The target is a bacterial Toprim domain-containing protein.

Target sequence: MSKIIALAGKGGVGKTTVASLVLRYLSKRGHSPILAVDADPNSNLGETLGMNVEKTVGDIRENFMKDPQGVPSGMDKIVYLEMLMNQVLMERKEFDLLVMGRQEGQGCYCMVNNILNRFTEELEKNYKYLLVDNEAGMEHLSRRTSGKVDMLLLVTDYALRGLRAVGRIHSMLGDLKLTVGNVGLVVNRAPEKLGITFMDEVTKIGIPVVASIPSDDSLLEFDMDRRSLIELPDDSPAVTSVDLMMEKVLSTINSGTKAP

Starting minibinder sequence: MKKSDKILTKAIIFLIVLLWLFEDGDGDEEAALFFIEWVLEFIEKHNNEKAFELIEKVLDEAAEKADDEKDEELFEEFKEYLKKKKKKR

A model of the two together, with the target as the first chain:
């Protein structure tokens, strides 16, 4: 049975970096096959993984809406379709990457929700883990009426503004009708000890802190060298923090299997 | 992951795109049918019976749950199209 790990948080807090390090853990510890879903149009999970994302699901939809019969001149339509499919689902040894892209409009999806849930269930049968990197509004997850998230990692930086955004996301979970098994707070770019003012606000929100990730110069170095964060050394401070978090996360979400 | 499982994954992605066309109100019946034909030709190329069965099941459920007579008729047209493609195999 597949497990769904989702990340959400305000833009600029390093959520995509955390997502990449979680994927690194899952990949290196033999938890494949993994589907990584980039559901935040303002982030670039593929870039942090050293991948060149050519097409998103949203790009295909948009192109088709503008020109329903627009096959490039001189190209067979089946060859074109296969090319698009291969661009959208980027395959790697330990994981596949799917980039949803920007979704325009707020069309009615009432009839479609059960259909989408059925497709998601079939997709989940193919992967041991689904890792979903969400935008702060969690629009892609909210389209799943019977969807279940085993672990929601809410990412903030060490700032009250980021923490307040986490509080808003957390308060919205009931309104989104998501079934969330576990919630944890990830404090990115954290000092050695979290200050009293910050922790008072964490206590008010009521989410346990599952990781404090220190600033790590190697993250910037790998970004400047255009290297995948999966290739970070095992002793990177950020990697170490995320690895420890993930051991606890996996223990938590898999314990329900042992205790029916 | 098995080659047949990746084909099913790709078919699911394209069905999601198709359903977006219906739900955003910007698509039309002809465009949706054309897109389904593309997906069916892809599935036939890879001879994936599980993908056919999934698509048929999804279209049956969509037709049963359609609130709009136009959408119901469209899904029934897709089901007839699938029967023709499966029969000719």
């Amino acid at each position: 049975m597949s497990k769904i790990i989702a990340l959400a948080g305000k833009g600029g807090v390093g959520k995509t970096t955390v997502a990449s390090l979680v994927l690194r853990y899952l990949s290196k510890r033999g938890h494949s096959p993994i589907l990584a879903v980039d559901a935040d149009p303002n982030s670039n999970l593929g870039e942090t993984l050293g991948m060149n994302v050519e097409k998103t699901v949203g790009d295909i939809r948009e192109n088709f809406m503008k020109d329903p019969q627009g096959v490039p001149s001189g190209m067979d339509k089946i060859v074109y379709l296969e090319m698009l499919m291969n661009q959208v689902l980027m395959e790697r040894k330990e994981f596949d990457l799917l980039v949803m892209g920007r979704q325009e409009g707020q069309g009615c999806y009432c009839m479609v929700n059960n259909i989408l849930n059925r497709f998601t269930e079939e997709l989940e049968k193919n992967y041991k883990y689904l890792l979903v990197d969400n935008e702060a509004g969690m629009e892609h997850l909210s389209r799943r009426t019977s969807g279940k998230v085993d672990m929601l990692l809410l990412v903030t930086d060490y700032a009250l503004r980021g923490l307040r955004a986490v509080g808003r996301i957390h308060s919205m979970l009931g309104d989104l009708k998501l079934t969330v098994g576990n919630v944890g707070l990830v404090v990115n770019r954290a000092p050695e000890k979290l200050g009293i003012t910050f922790m008072d606000e964490v206590t008010k929100i009521g989410i346990p802190v599952v990781a404090s990730i220190p600033s790590d110069d190697s993250l910037l170095e790998f970004d400047m060298d255009r290297r995948s964060l999966i290739e970070l050394p095992d002793d990177s401070p950020a990697v170490t923090s995320v690895d420890l978090m993930m051991e606890k996360v996996l223990s938590t979400i898999n314990s329900g299997t042992k205790a029916p | 992951m098995k080659k047949s499982d990746k084909i099913l994954t790709k078919a699911i992605i394209f069905l999601i795109v198709l359903l977006w066309l219906f739900e955003d109100g910007d698509g039309d019946e002809e465009a949706a049918l054309f897109f389904i034909e593309w997906v069916l030709e892809f599935i036939e190329k890879h001879n994936n019976e599980k993908a056919f069965e999934l698509i048929e099941k999804v279209l049956d459920e969509a037709a049963e749950k359609a609130d709009d007579e136009k959408d119901e008729e469209l899904f029934e047209e897709f089901k007839e199209y699938l029967k023709k493609k499966k029969k000719k195999r």

All structures and outcomes here are computed, not measured, with each sequence change judged by how a prediction model rates the interface.

Trial 1 makes the replacement Leu8Gln in the binder's first helix, and the predicted effect is positive. The starting design has no reliable placement on the target, whereas the variant settles with Gln8 just grazing target Asn126. An amide plausibly suits this polar neighbor better than leucine does, though so light a contact hardly explains the change. This variant becomes the incumbent.

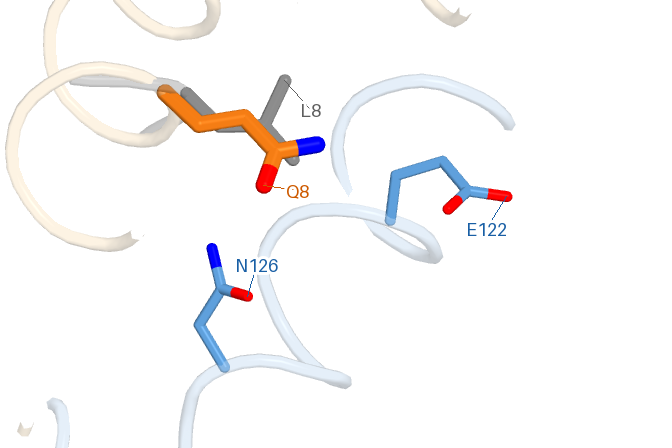
Leu8Gln is shown near target Glu122 and Asn126, with the old side chain gray, the new one orange and target residues blue. These views use one predicted model apiece and draw its polar contacts as dashes; the text counts only contacts that most of the models share.

Trial 2 combines Lys6Arg in the first helix with Phe75Leu in the fourth, and the modelled interaction is essentially unchanged. Arginine keeps lysine's positive charge and its salt bridges to target Glu91 and Asp96. Leucine, hydrophobic like phenylalanine, still rests against target Met111. The incumbent stays.

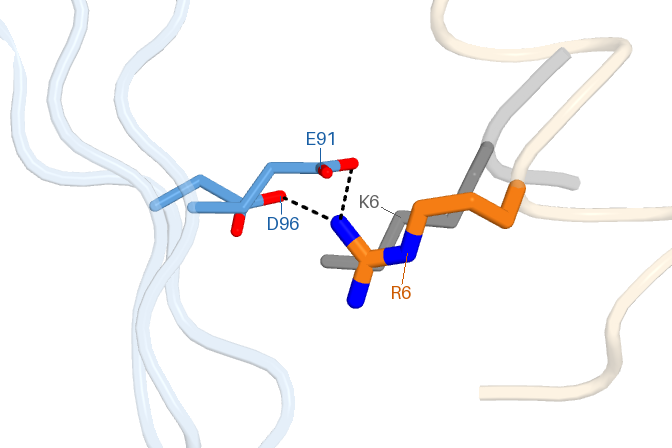
Lys6Arg is shown with target Glu91 and Asp96.

Trial 3 tests Leu21Ile in the first helix, which scores about level with the incumbent. Leucine lies against target Arg61, Phe64 and Met65, while isoleucine retains only Arg61. Other contacts come and go along the helix, perhaps offsetting one another. The replacement is not kept.

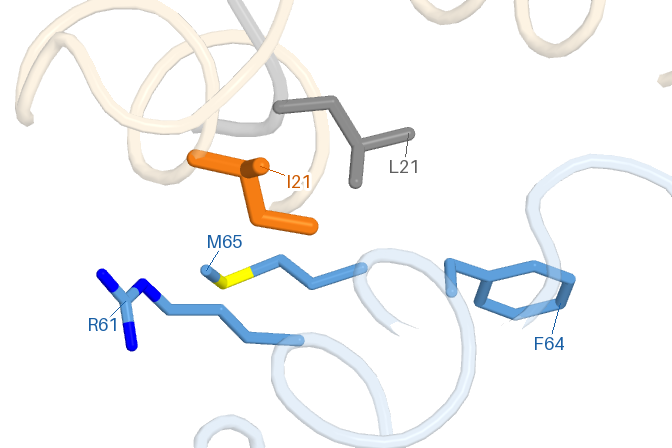
Leu21Ile is shown with target Arg61, Phe64 and Met65.

Trial 4 pairs Glu41His in the second helix with Asp71Ala in the fourth, and predicted binding hardly moves. Histidine preserves contact with target Ile78 but gives up the salt bridge to target Lys77, and alanine loses a faint touch on target Met111. Neither lost interaction appears essential, and the incumbent remains.

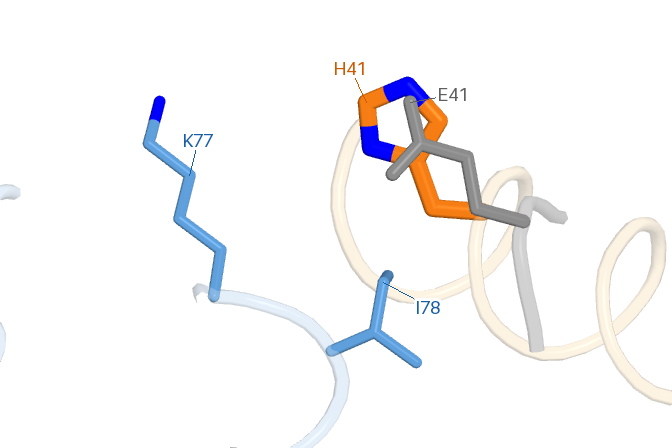
Glu41His is shown with target Lys77 and Ile78.

Trial 5 introduces Trp20Tyr in the first helix and Phe75Trp in the fourth, with a neutral predicted effect. Tyrosine stays against target Val57 and Arg61, trades Gly58 and Gln103 for Leu116, and adds a hydrogen bond to Arg61 through the backbone. The larger ring at binder position 75 reaches target Ile115 as well as Met111. New contacts evidently need not improve a design, and neither replacement is retained.

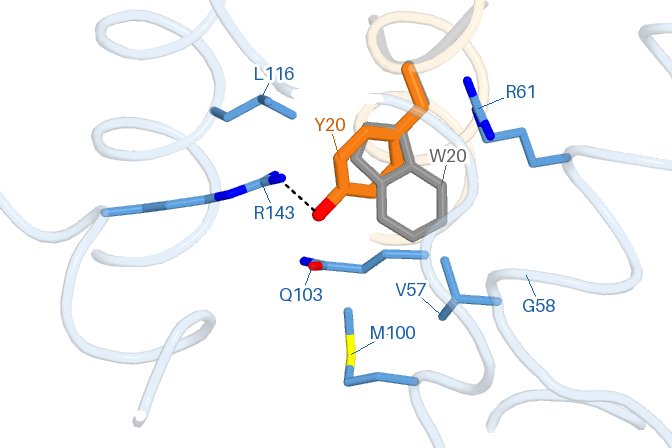
Trp20Tyr is shown with target residues including Val57, Arg61 and Leu116.

Trial 6 makes Leu21Ala and Phe22Leu, neighbors in the first helix, and the result is superior by the score. Of target Arg61, Phe64 and Met65, alanine keeps only Arg61, while Leu22 drops phenylalanine's marginal contact with target Val112. Nearby, binder Val17 gains target Val57 and binder Leu18 gains target Phe64. Smaller side chains may let the helix seat better, although their contributions cannot be separated. Both enter the incumbent.

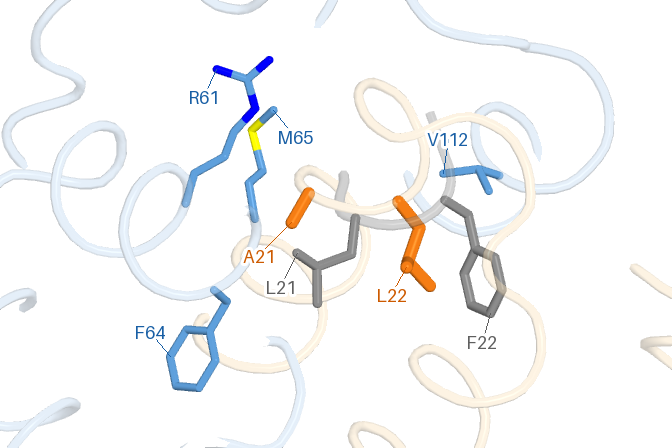
Leu21Ala and Phe22Leu are shown with target Arg61, Phe64, Met65 and Val112.

Trial 7 brings together Phe14Met in the first helix and Lys65Gln in the third, and the modelled interaction gets stronger. Methionine covers the same hydrophobic patch as phenylalanine, target Leu81, Leu84 and Met85, with a more flexible chain. Lys65 only brushes target Asn114, whereas Gln65 hydrogen-bonds to target Arg118, although binder Glu61 loses its salt bridge to that arginine. Either a more adaptable fit or the removal of a positive charge near Arg118 could help. Both replacements are carried forward.

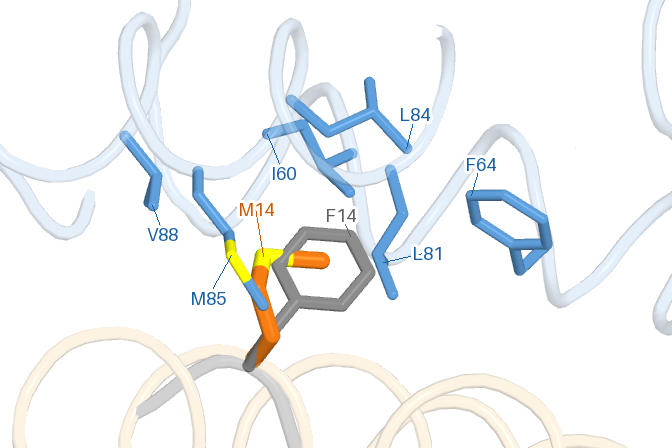
Phe14Met is shown with target residues including Leu81, Leu84 and Met85.

Trial 8 applies Leu15Ile in the first helix and Phe34Glu in the second, and the variant is predicted to bind far more weakly. Leu15 sits against target Phe119 and Phe34 against target Gln69, but neither successor holds a stable target contact. Isoleucine branches close to the backbone and may fit poorly, while glutamate swaps a broad ring for a charge. Either could be responsible, and both are discarded.

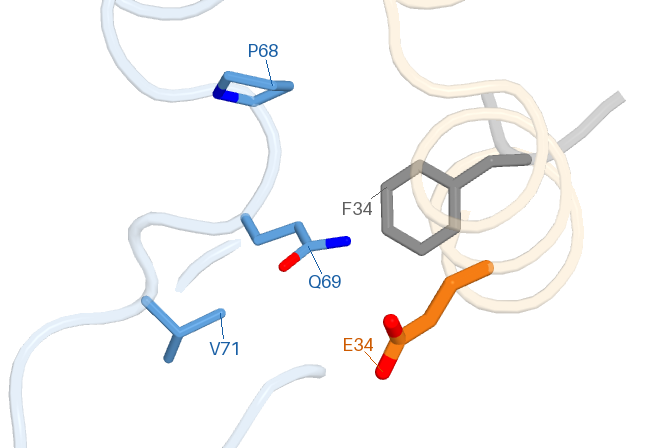
Phe34Glu is shown with target Pro68, Gln69 and Val71.

Trial 9 joins Ala21Phe in the first helix to Glu30Asp in the second, and the predicted effect is strongly negative. Alanine by now touches target Arg61, Phe64 and Met65; phenylalanine loses Arg61, and distant contacts with target Ile78, Ile115 and Asn126 also disappear. Binder residue 30 merely skims target Gln69 in either form. The likelier cause is therefore a bulky ring disturbing how the binder sits. The incumbent stands.

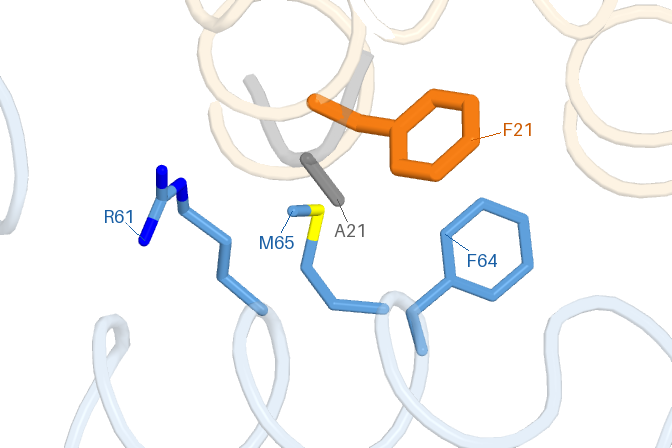
Ala21Phe is shown with target Arg61, Phe64 and Met65.

Trial 10 makes Asp5Lys and Trp20Met in the first helix, a pair predicted to boost binding. Aspartate scarcely reaches target Asn126, while the longer lysine lies against it and forms a hydrogen bond. Methionine lets go of target Gln103 but keeps tryptophan's contacts with Val57, Arg61, Met100 and Leu116, including the backbone hydrogen bond to Arg61. A slimmer hydrophobic chain seems sufficient here, though the gain may come from either replacement. Both join the incumbent.

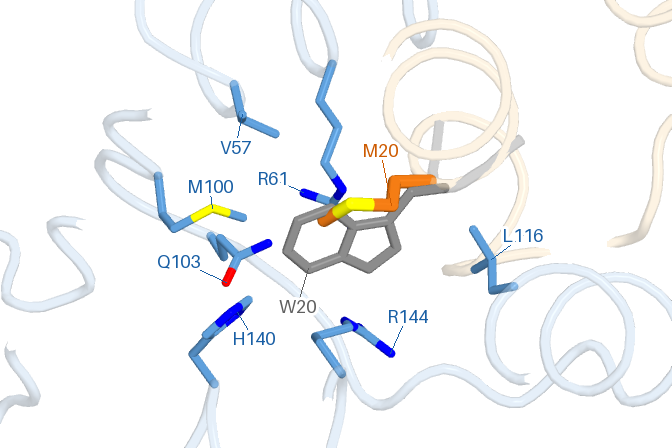
Trp20Met is shown with target residues including Val57, Arg61, Met100 and Leu116.

Trial 11 tests Ala21Leu in the first helix with Val39Ser in the second, and the variant is inferior by the score. Leucine meets the same target Arg61, Phe64 and Met65 as alanine, and binder residue 39 stays at the fringe of target Leu81. Yet the binder shifts, and the side chains of its Lys5 and Gln8 lose their hydrogen bonds to target Asn126. This again suggests limited room at position 21, though serine might also loosen the binder's fold. Neither is adopted.

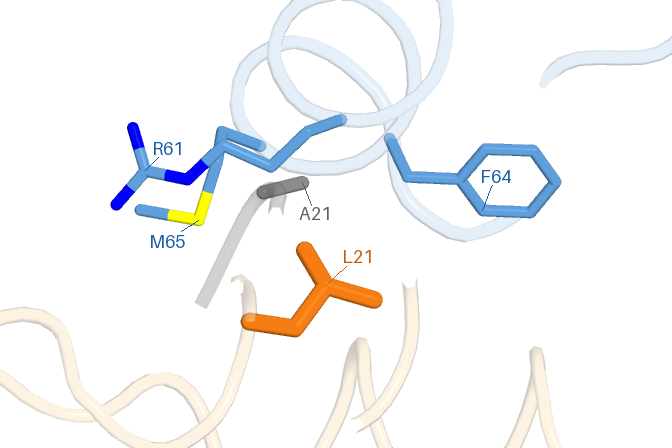
Ala21Leu is shown with target Arg61, Phe64 and Met65.

Trial 12 combines Ile16Val and Leu19Lys in the first helix, which are predicted to diminish binding sharply. In the incumbent, Ile16 nestles against target Leu116, Phe119 and Leu123, and Leu19 against target Ile115 and Leu116. The variant has no dependable bound arrangement, so its contacts cannot be read. Shortening one side chain and putting a charge on the other probably spoils the match to this hydrophobic surface. The incumbent is unchanged.

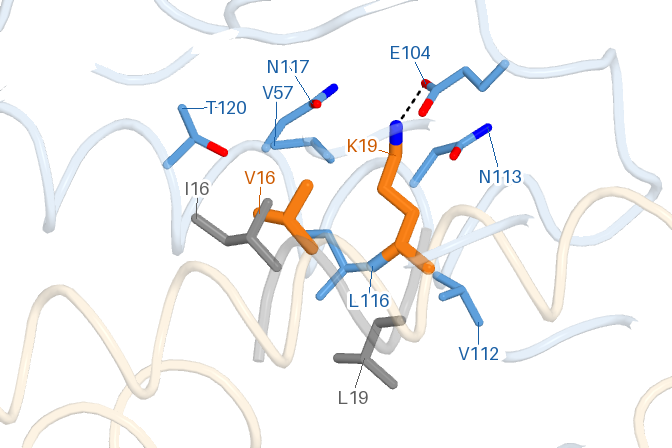
Ile16Val and Leu19Lys are shown with target residues including Val112, Leu116 and Thr120.

Trial 13 pairs Trp38Met in the second helix with Val58Gly in the third, and the modelled interaction gets much weaker. Tryptophan spans target Phe64, Val71, Lys77, Tyr80 and Leu81 and hydrogen-bonds to the Lys77 backbone. Methionine lacks both the broad ring and its NH donor, and reaches only Lys77 and Leu81. Glycine reduces valine's packing on target Arg118 and Phe119 to a graze and may also destabilize its helix. Both are dropped.

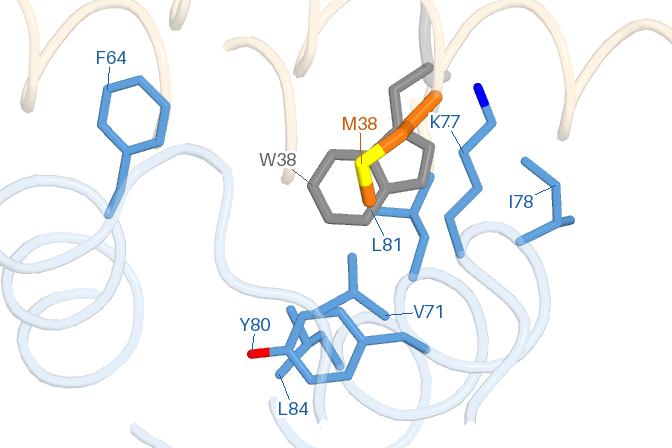
Trp38Met is shown with target residues including Phe64, Val71, Lys77, Tyr80 and Leu81.

Trial 14 couples Leu19Ala in the first helix with Trp38Met in the second, and the variant is predicted to bind more weakly. Alanine keeps target Leu116 but loses Ile115, while methionine now holds only target Lys77. Both variants carrying Met38 fall behind, which points to the value of tryptophan, although neither tests it alone. The incumbent is retained.

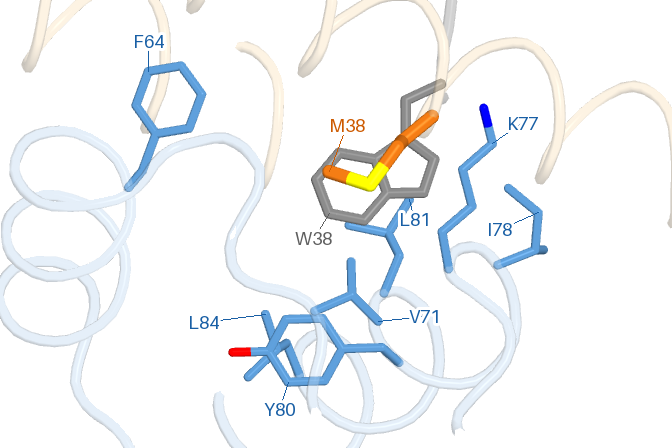
Trp38Met is shown with target residues including Lys77, Tyr80 and Leu81.

The best design overall comes from trial 10 and carries Asp5Lys, Leu8Gln, Phe14Met, Trp20Met, Leu21Ala, Phe22Leu and Lys65Gln. It is far superior to the start by the score, and its interface is predicted with confidence.

Final sequence: MKKSKKIQTKAIIMLIVLLMALEDGDGDEEAALFFIEWVLEFIEKHNNEKAFELIEKVLDEAAEQADDEKDEELFEEFKEYLKKKKKKR

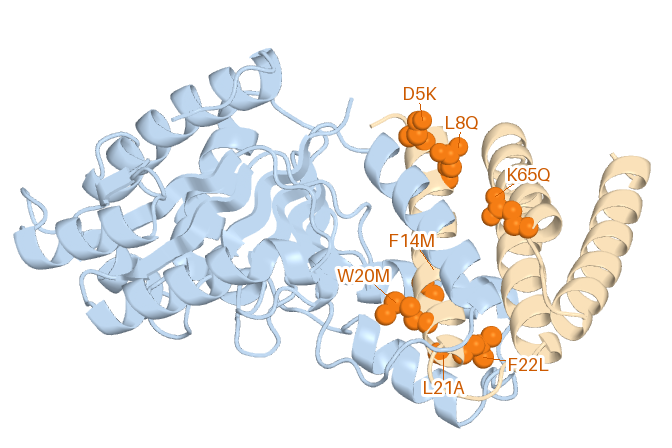
The whole final complex is shown with the target pale blue, the binder pale orange and the side chains that differ from the start as orange spheres.

Against this target, the predictions favor a first helix with a hydrophobic middle and polar ends. Binder Ile12, Leu15, Ile16 and Leu19 cover the target surface running from Ile115 to Leu123, supported by Val58 in the third helix. Flexible methionines suit binder positions 14 and 20, and a small residue appears best at 21, opposite target Arg61, Phe64 and Met65. At one end, binder Lys5 and Gln8 hydrogen-bond to target Asn126, and a positive residue at 6 meets target Glu91 and Asp96. At the other, binder Glu23 pairs with target Arg143 and Arg144, and Asp24 with target Arg61, though these acids are untested. In the second helix, the predictions favor keeping aromatic Phe34 and Trp38, while binder positions 41, 71 and 75 seem tolerant.

The predictions disfavor bulk at binder position 21, charge at 19 or 34, isoleucine at 15, and smaller side chains at 16, 19, 38 or 58. Each of these cautions comes from paired replacements, so the part played by any single position remains an inference.